# Mutating a nanobody against a bacterial ferredoxin

The target is the ferredoxin subunit of a bacterial 3-phenylpropionate/cinnamic acid dioxygenase: MSFTDVCSVSDVPSDAGLRIDTGPEAVAVFKIDGDFYAIEDKCPHGDWSLSDGYLDGGLIECSLHMAKFCVKTGKVCAPPAIRDVKVFPIKVVGDRVLIDLEPEAGI

The starting binder is a nanobody (VHH): DVQLVESGGGLVQAGGSLRVSCAASGRTSSIIAMGWFRQAPGKEREFVAAIAWRNDRTYYADSVKGRFTISRDSAKNTVYLQMNSLKPEDTAVYYCAAAAPYYDSGGYSSGLEPYWGQGTQVTVSS

In silico complex, binder last:
């Protein structure tokens, strides 16, 4: 497990995600009620960025396929989503957001 | 609600270019994305291109990458699809689409709703 400093807490919007694409997979970062979450940014249905989707009530909806995912768990919340999205370890240290961009690489 | 009007379709020779436009009206302040889908006879409607309203990030189907460019006029609720190097397999009805939250009479949203234009025919002759 290797945490990478990816952004400041203030870089993360309240009404959308922030895309982090410095690792092997793009990661979407969300701020929900003051807490931070990181999920797979690529919509399972295509090359859409979930960080550009519609964020409401802790659900992120892909603008192209209208698939809904729980930001906190990565779980599918409504059709037509075909699988859950990956969740990434995330923590805040001071005003910095750190993410393990390769959570399965060291196993 | 959200109304979409396409224009600019027509007949063009293979290898040629065509630009289609879509103007949005109504509840346009809630739009989060606009784009284009197409449907050829006997085929399912397929995604072509889209632009995210917040940051102007663009998305393209693999079949059109490098040939088509989506853009918008930031002062207007209008998107454009510039289609270059057209092929006969690009022949289709091109539909403008918008994604915006739906709000019920109590002001609650259950998520995004797709809004569609009536379509514009693009025919590419060999």
């Amino acid at each position: 497990m290797s945490f990478t400093d990816v952004c400041s807490v203030s870089d993360v919007p309240s009404d959308a995600g922030l895309r982090i694409d410095t690792g092997p997979e793009a990661v979407a970062v969300f701020k929900i009620d003051g807490d931070f979450y990181a999920i797979e940014d690529k919509c399972p249905h295509g090359d859409w960025s979930l960080s550009d989707g519609y964020l409401d009530g802790g659900l992120i909806e892909c603008s192209l396929h209208m698939a809904k995912f729980c930001v906190k768990t990565g779980k599918v919340c409504a059709p037509p989503a075909i699988r859950d999205v990956k969740v990434f370890p995330i923590k805040v240290v001071g005003d910095r957001v750190l993410i393990d961009l390769e959570p399965e690489a060291g196993i | 609600d959200v109304q979409l009007v396409e224009s600019g379709g027509g007949l063009v020779q293979a290898g040629g270019s065509l630009r289609v436009s879509c103007a949005a009206s109504g509840r346009t302040s809630s739009i989060i994305a606009m784009g284009w889908f197409r449907q050829a006879p006997g085929k399912e409607r397929e995604f072509v291109a889209a632009i995210a309203w917040r940051n102007d990030r663009t998305y393209y189907a693999d079949s059109v990458k490098g040939r088509f460019t989506i853009s918008r006029d930031s002062a207007k609720n209008t998107v454009y699809l510039q289609m270059n190097s057209l092929k006969p397999e690009d022949t289709a009805v091109y539909y403008c689409a918008a994604a915006a939250p739906y709000y019920d009479s109590g002001g609650y949203s259950s998520g995004l709703e797709p809004y569609w234009g009536q379509g514009t025919q693009v025919t590419v002759s060999s």

The target site consists mostly of loops and strands. It includes acidic residues (Asp15, Asp47, Asp52, Asp56, Glu61), basic ones (Arg19, Lys68) and aromatic or hydrophobic ones (Trp48, Tyr54, Leu64, Met66). Numbering is sequential along each chain, rather than by an antibody scheme.

All structures and outcomes here come from computer prediction, not from an assay. Each mutant is built on and compared with the incumbent, the best design so far. The first incumbent is the starting nanobody, which the prediction cannot place reliably on the target.

## Ser110→His, Gly111→Ala and Glu113→Phe

What do three mutations in CDR3 do? Predicted affinity is far higher, and all three are kept. A defined pose appears, with His110 touching and hydrogen-bonding to target Glu61. Ala111 rests on target Tyr54, and its backbone hydrogen-bonds to target Glu61 and Ser63. Phe113 lies against target Ser63 and Leu64, a spot that plausibly suits a ring better than a charge, though this mutant cannot apportion credit.

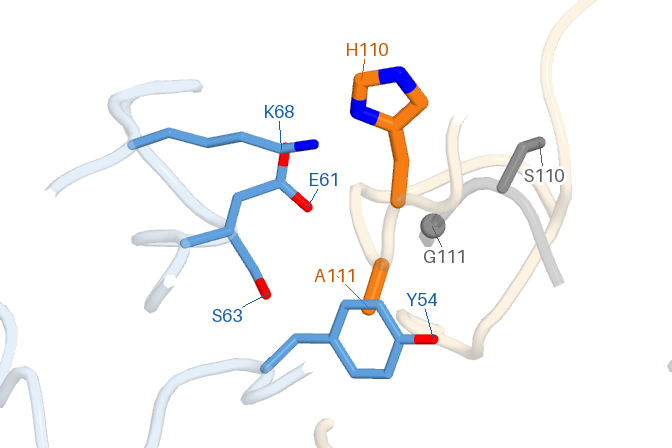
Gly111→Ala and Ser110→His near target Tyr54, Glu61, Ser63 and Lys68, with the old binder overlaid on the new pose (old side chains gray, new orange, target blue). These views use one predicted model apiece and draw its polar contacts as dashes; a bond that most other predictions lack is treated as absent in the text.

## Ala50→Gly and Leu112→Val

How do smaller residues fare in CDR2 and CDR3? Predicted affinity increases, making this the incumbent. Gly50 only grazes target Trp48, which Ala50 pressed against, and binder framework residue Phe47 now reaches that tryptophan, perhaps because there is more room. Val112 keeps leucine's contacts with target Glu61, Ser63 and Met66, while binder Ala111 loses its backbone bond to Ser63.

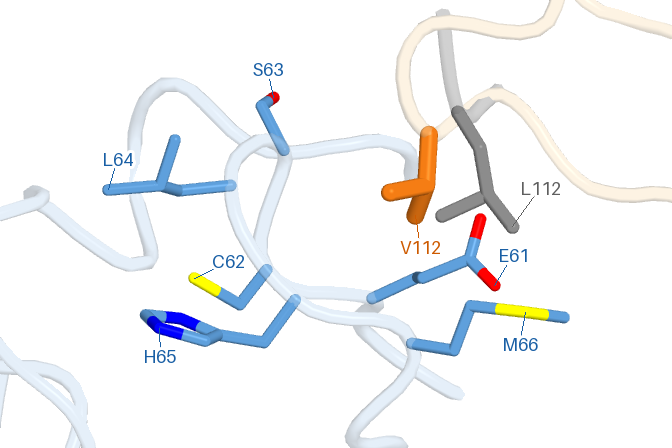
Leu112→Val beside target Glu61 through Met66.

## Arg57→Asn and Val112→Leu

What if CDR2 loses an arginine and leucine returns to CDR3? The mutant comes out behind in the prediction and is dropped. Asn57 escapes the like charge of target Arg19, but has only a hydrogen bond to target Asp52 where arginine formed a salt bridge. Leu112 retains just target Met66, and binder Tyr59 loses its bond to the target Ser49 backbone. Any of these losses could contribute.

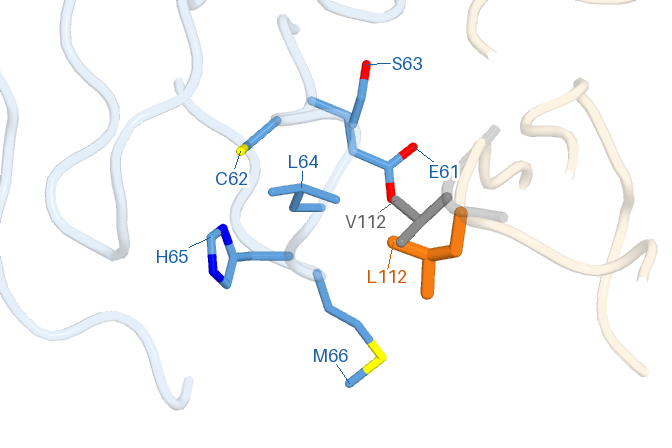
Val112→Leu beside target Glu61 through Met66.

## Arg54→Lys, Tyr59→Asn and Ser109→Gly

Can two CDR2 positions and one in CDR3 take shorter residues? Predicted affinity is far lower, with no dependable pose, so the incumbent stays. There, binder Arg54 forms a salt bridge with target Asp15, and Ser109 hydrogen-bonds to target Tyr54 and Asp56. Tyr59 covers target Asp47, Trp48 and Ser49 and hydrogen-bonds to Ser49 and Asp52. Lysine preserves the charge, but losing the ring or serine's hydroxyl could be costly.

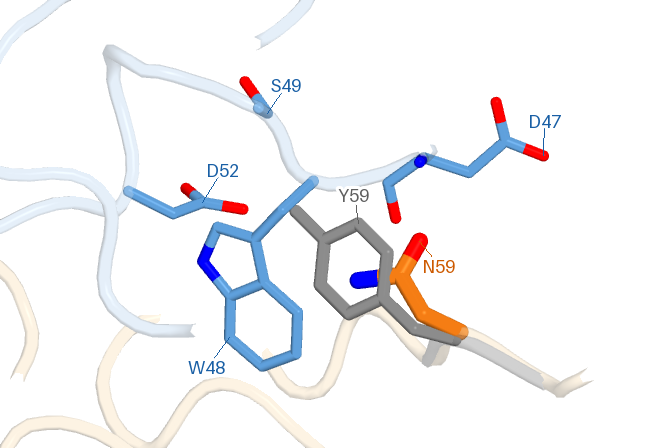
Tyr59→Asn overlaid on the incumbent's pose, near target Asp47, Trp48, Ser49 and Asp52.

## Asn55→Tyr and Tyr59→Met

What happens when CDR2 gains one tyrosine and loses another? The predicted effect is strongly negative, and the mutant, which cannot be placed reliably, is discarded. Both original residues hydrogen-bond to target Asp52. Methionine is hydrophobic but lacks tyrosine's flat face and hydroxyl, which may matter here.

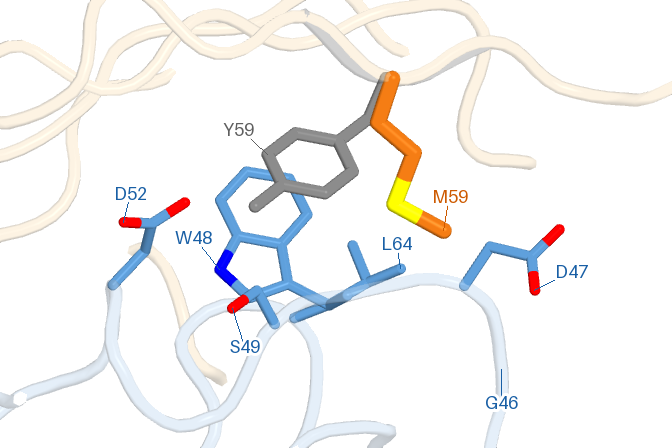
Tyr59→Met overlaid on the incumbent's pose, near target Asp47, Trp48, Ser49 and Asp52.

## Ala52→Ser, Ser109→Thr and His110→Val

How do a hydroxyl in CDR2 and two branched residues in CDR3 perform? Predicted affinity decreases sharply, the pose becomes uncertain, and none is kept. In the incumbent, Ala52 touches target Asp52. Valine cannot reproduce the His110 hydrogen bond to target Glu61, and threonine's extra methyl might crowd the place Ser109 occupies against target Tyr54.

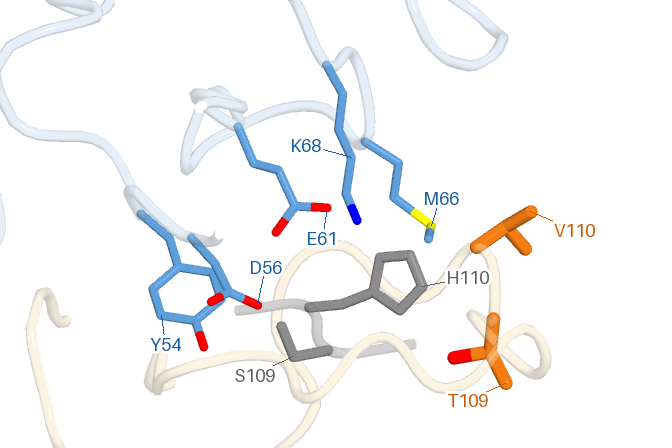
Ser109→Thr and His110→Val overlaid on the incumbent's pose, near target Tyr54, Asp56 and Glu61.

## Pro114→Gln

What does replacing a CDR3 proline do? The mutant comes out ahead in the prediction and becomes the incumbent. Neither residue touches the target consistently, but neighboring Phe113 gains contact with target Trp48 and a backbone-to-backbone hydrogen bond with target Ser63. Removing proline's constraint may let the loop settle more closely.

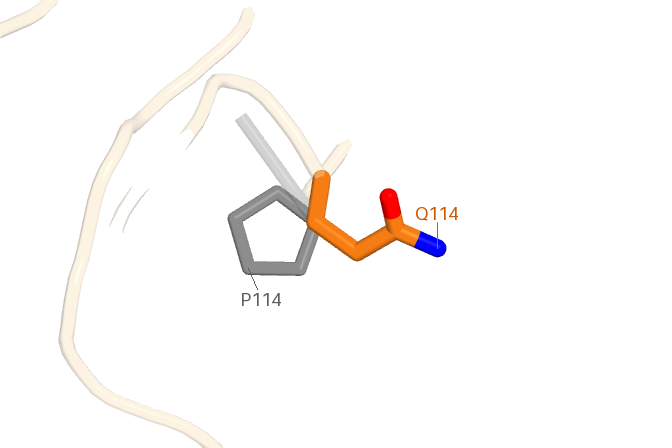
Pro114→Gln, with no target residue near enough to be drawn.

## Pro101→Thr, Tyr108→Phe and Ala111→Glu

How does CDR3 respond to this trio? Predicted affinity is much lower, no reliable pose emerges, and the incumbent stands. Its Pro101 and Ala111 both rest on target Tyr54, while Tyr108 has no lasting contact. A glutamate at 111 would sit near target Glu61, so repulsion is one possible cause.

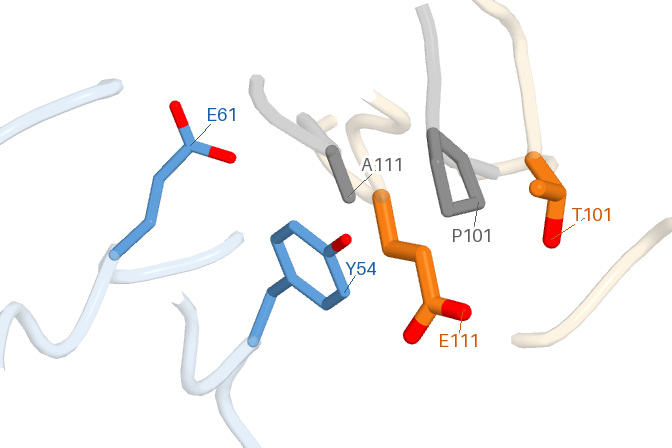
Ala111→Glu and Pro101→Thr near target Tyr54 and Glu61.

## Ala111→Gly and Phe113→Glu

What if two CDR3 positions revert to their starting residues? The mutant falls far behind in the prediction, lacks a settled pose and is rejected. Glycine removes the methyl beside target Tyr54. Glutamate puts a charge where Phe113 nestles against target Trp48 and Leu64, probably a poor match for those hydrophobic side chains.

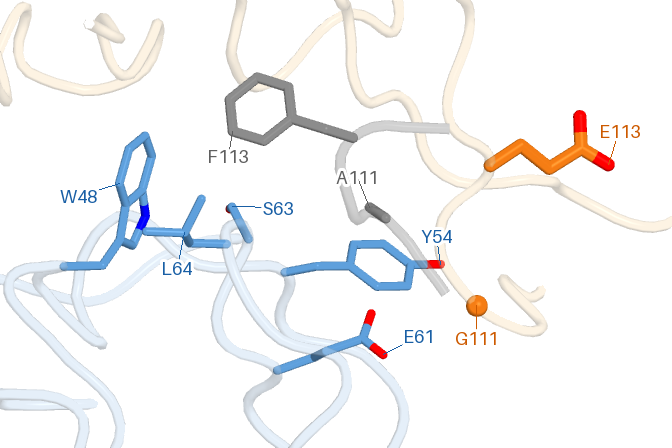
Ala111→Gly and Phe113→Glu overlaid on the incumbent's pose, near target Trp48, Tyr54, Ser63 and Leu64.

## Arg54→Thr, Arg57→Asp and Ala111→Gly

What follows from replacing both CDR2 arginines and trimming position 111? The predicted effect is heavily negative, with no trustworthy pose, and nothing carries forward. The new residues cannot form the salt bridges to target Asp15 and Asp52. Asp57 might complement target Arg19, but could also repel Asp52.

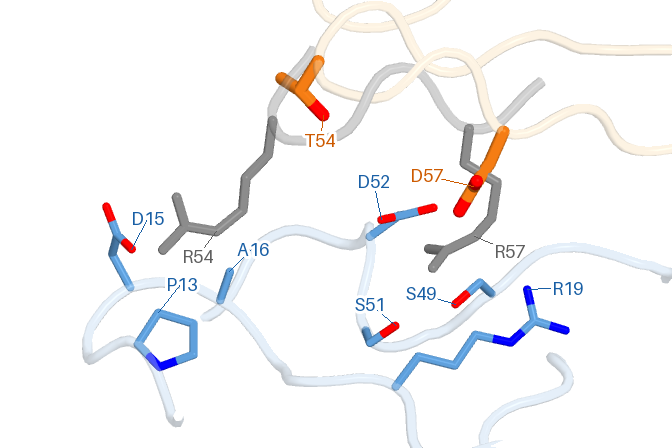
Arg57→Asp and Arg54→Thr near target Asp15, Ala16, Arg19 and Asp52.

## Gly50→Ile, Tyr59→Phe and Ser109→Trp

What do more hydrophobic residues bring to CDR2 and CDR3? Predicted affinity decreases greatly, so the incumbent remains. Ile50 meets target Trp48 and Leu64, while binder Phe47 and Phe113 both lose Trp48, perhaps crowded out. Phe59 lacks tyrosine's hydrogen bonds. Trp109 spreads across target Tyr54, Asp56, Leu59, Glu61 and Lys68 but gives up the hydrogen bond to Asp56, which binder Tyr103 now makes. The new contacts apparently do not repay the lost ones.

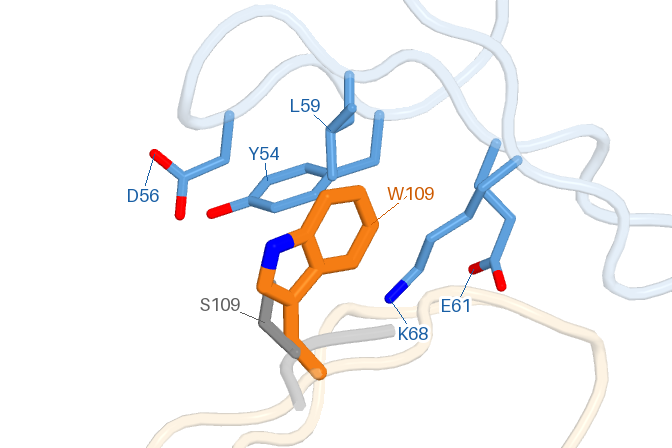
Ser109→Trp among target Tyr54, Asp56, Leu59, Glu61 and Lys68.

## Val112→Leu

What does this CDR3 mutation do alone? Predicted affinity is essentially unchanged, and valine stays. Leucine touches the same target residues, Glu61, Ser63 and Met66. Binder Ala111 regains its backbone bond to Ser63, while His110 loses Met66. This tolerance suggests that Ala50→Gly and Arg57→Asn drove the earlier paired results, although the background has since changed.

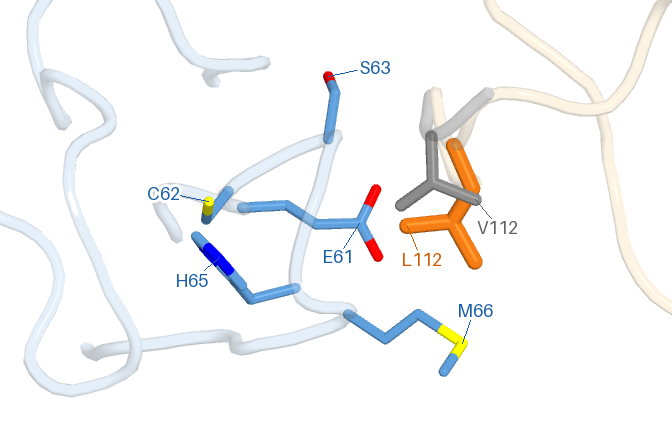
Val112→Leu near target Glu61, Ser63 and Met66.

## Arg57→His, Ser109→Arg and Val112→Met

How does shifting an arginine from CDR2 to CDR3 fare, alongside a methionine? Predicted affinity is lower, and the mutant is set aside. His57 hydrogen-bonds to target Arg19 and Asp52, but the salt bridge is gone. Arg109 bonds to target Tyr54 instead of Asp56. Met112 keeps target Met66 and trades Glu61 and Ser63 for His65. The lost interactions with the two aspartates may explain the decline.

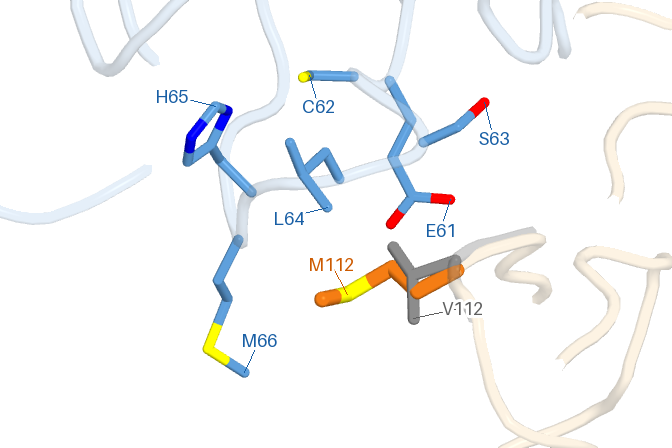
Val112→Met beside target Glu61 through Met66.

## Tyr59→Ser

Can a small hydroxyl residue stand in for this CDR2 tyrosine? The predicted effect is negative, so tyrosine is retained. Ser59 still touches target Trp48 and hydrogen-bonds to the target Asp47 backbone, but the bonds to target Ser49 and Asp52 disappear. Binder Phe37 also loses target Leu64. This lone mutation suggests that tyrosine's reach and ring are useful.

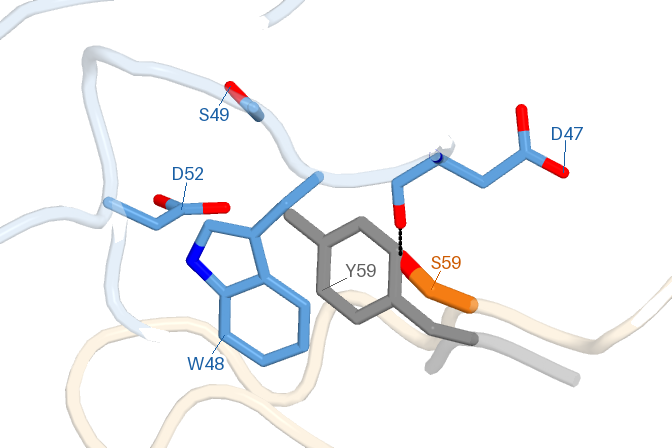
Tyr59→Ser near target Asp47, Trp48, Ser49 and Asp52.

## Arg54→Lys, Ser109→Arg and Phe113→Pro

What comes of a lysine in CDR2 with arginine and proline in CDR3? The mutant comes out far behind in the prediction, has no clear pose and is not kept. Proline removes the aromatic ring beside target Trp48 and Leu64 and cannot donate a backbone hydrogen bond. The other mutations may disturb the links to target Asp15 and Asp56.

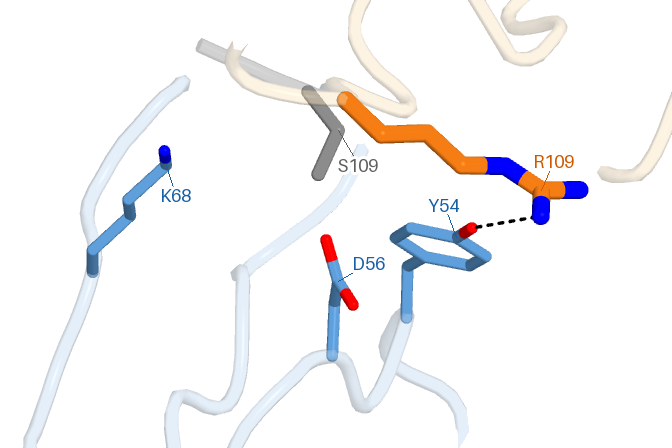
Ser109→Arg near target Tyr54, Asp56 and Lys68.

## His110→Ser, Ala111→Gly and Val112→Leu

What if three consecutive CDR3 residues revert? The predicted effect is about neutral, leaving the incumbent in place. Ser110 still hydrogen-bonds to target Glu61. Gly111 loses target Tyr54 but makes backbone bonds to target Glu61 and Ser63, and Leu112 keeps valine's contacts. Of the first mutant's changes, only Phe113 remains, making it the likeliest source of that gain.

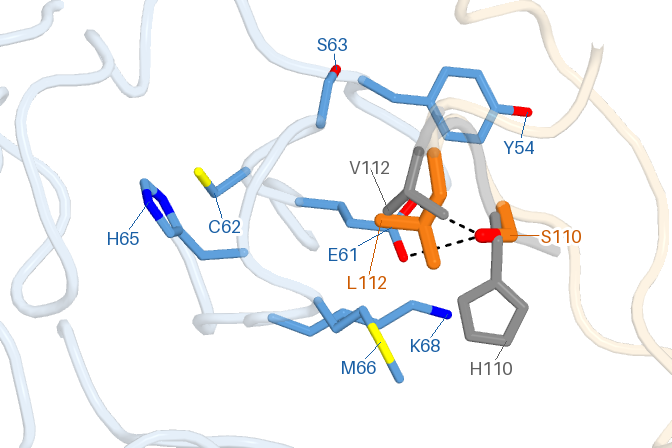
Val112→Leu and His110→Ser near target Tyr54, Glu61, Ser63 and Met66.

## Asn55→Tyr, Pro101→His and Val112→Met

How do larger residues fare across CDR2 and CDR3? Predicted affinity holds roughly level, and the incumbent stays. Tyr55 exchanges target Asp52 for contact with target Leu18 and a bond to the Gly17 backbone. His101 still rests on target Tyr54, and Met112 keeps target Glu61 and Met66. Binder Arg57 gains bonds to target Ser49 and Ser51, perhaps offsetting Ser109's lost bond to target Asp56. Since Tyr55 is tolerated here, Tyr59→Met looks the likelier cause of their earlier joint drop.

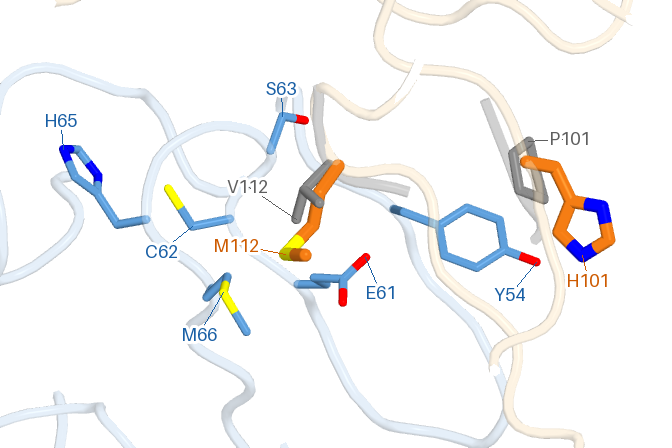
Val112→Met and Pro101→His near target Tyr54, Glu61 and Met66.

## The final design

The best design is the Pro114→Gln mutant, which also carries Ala50→Gly, Ser110→His, Gly111→Ala, Leu112→Val and Glu113→Phe. Its predicted affinity is far higher than at the start, and its modelled interface is moderately confident.

Its sequence is: DVQLVESGGGLVQAGGSLRVSCAASGRTSSIIAMGWFRQAPGKEREFVAGIAWRNDRTYYADSVKGRFTISRDSAKNTVYLQMNSLKPEDTAVYYCAAAAPYYDSGGYSHAVFQYWGQGTQVTVSS

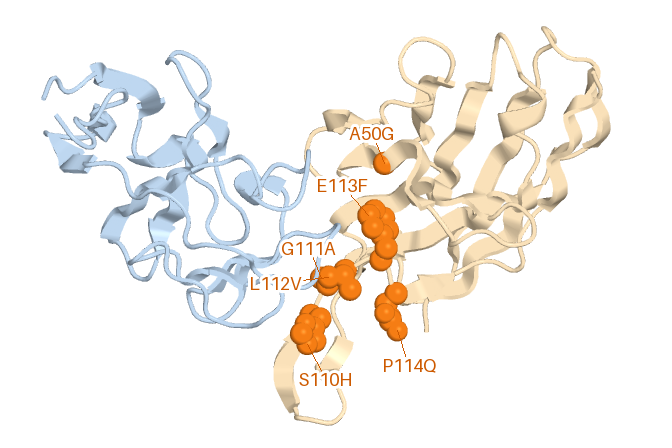
The final complex, with the target pale blue, the binder pale orange and side chains that differ from the start as orange spheres.

## What this target wants

The predictions favor hydrophobic cover over target Trp48 and Leu64, supplied by binder Phe113 with framework Phe37 and Phe47. Glycine at binder position 50 and glutamine in place of Pro114 appear to help those rings settle.

Around target Asp52, they favor binder Tyr59, with both ring and hydroxyl, and Arg57, despite nearby target Arg19. Binder Arg54 pairs with target Asp15, and the small, polar Ser109 with target Asp56. Every mutant replacing either arginine or this serine falls behind in the prediction, though always with other mutations present.

Near target Glu61 there is more freedom: binder position 110 accepts histidine or serine, both hydrogen-bond donors, 111 accepts alanine or glycine, and 112 accepts valine, leucine or methionine. On the less certain evidence of combined mutations, the predictions favor avoiding acidic residues at binder positions 57, 111 and 113, proline at 113, and bulk at 50 or 109.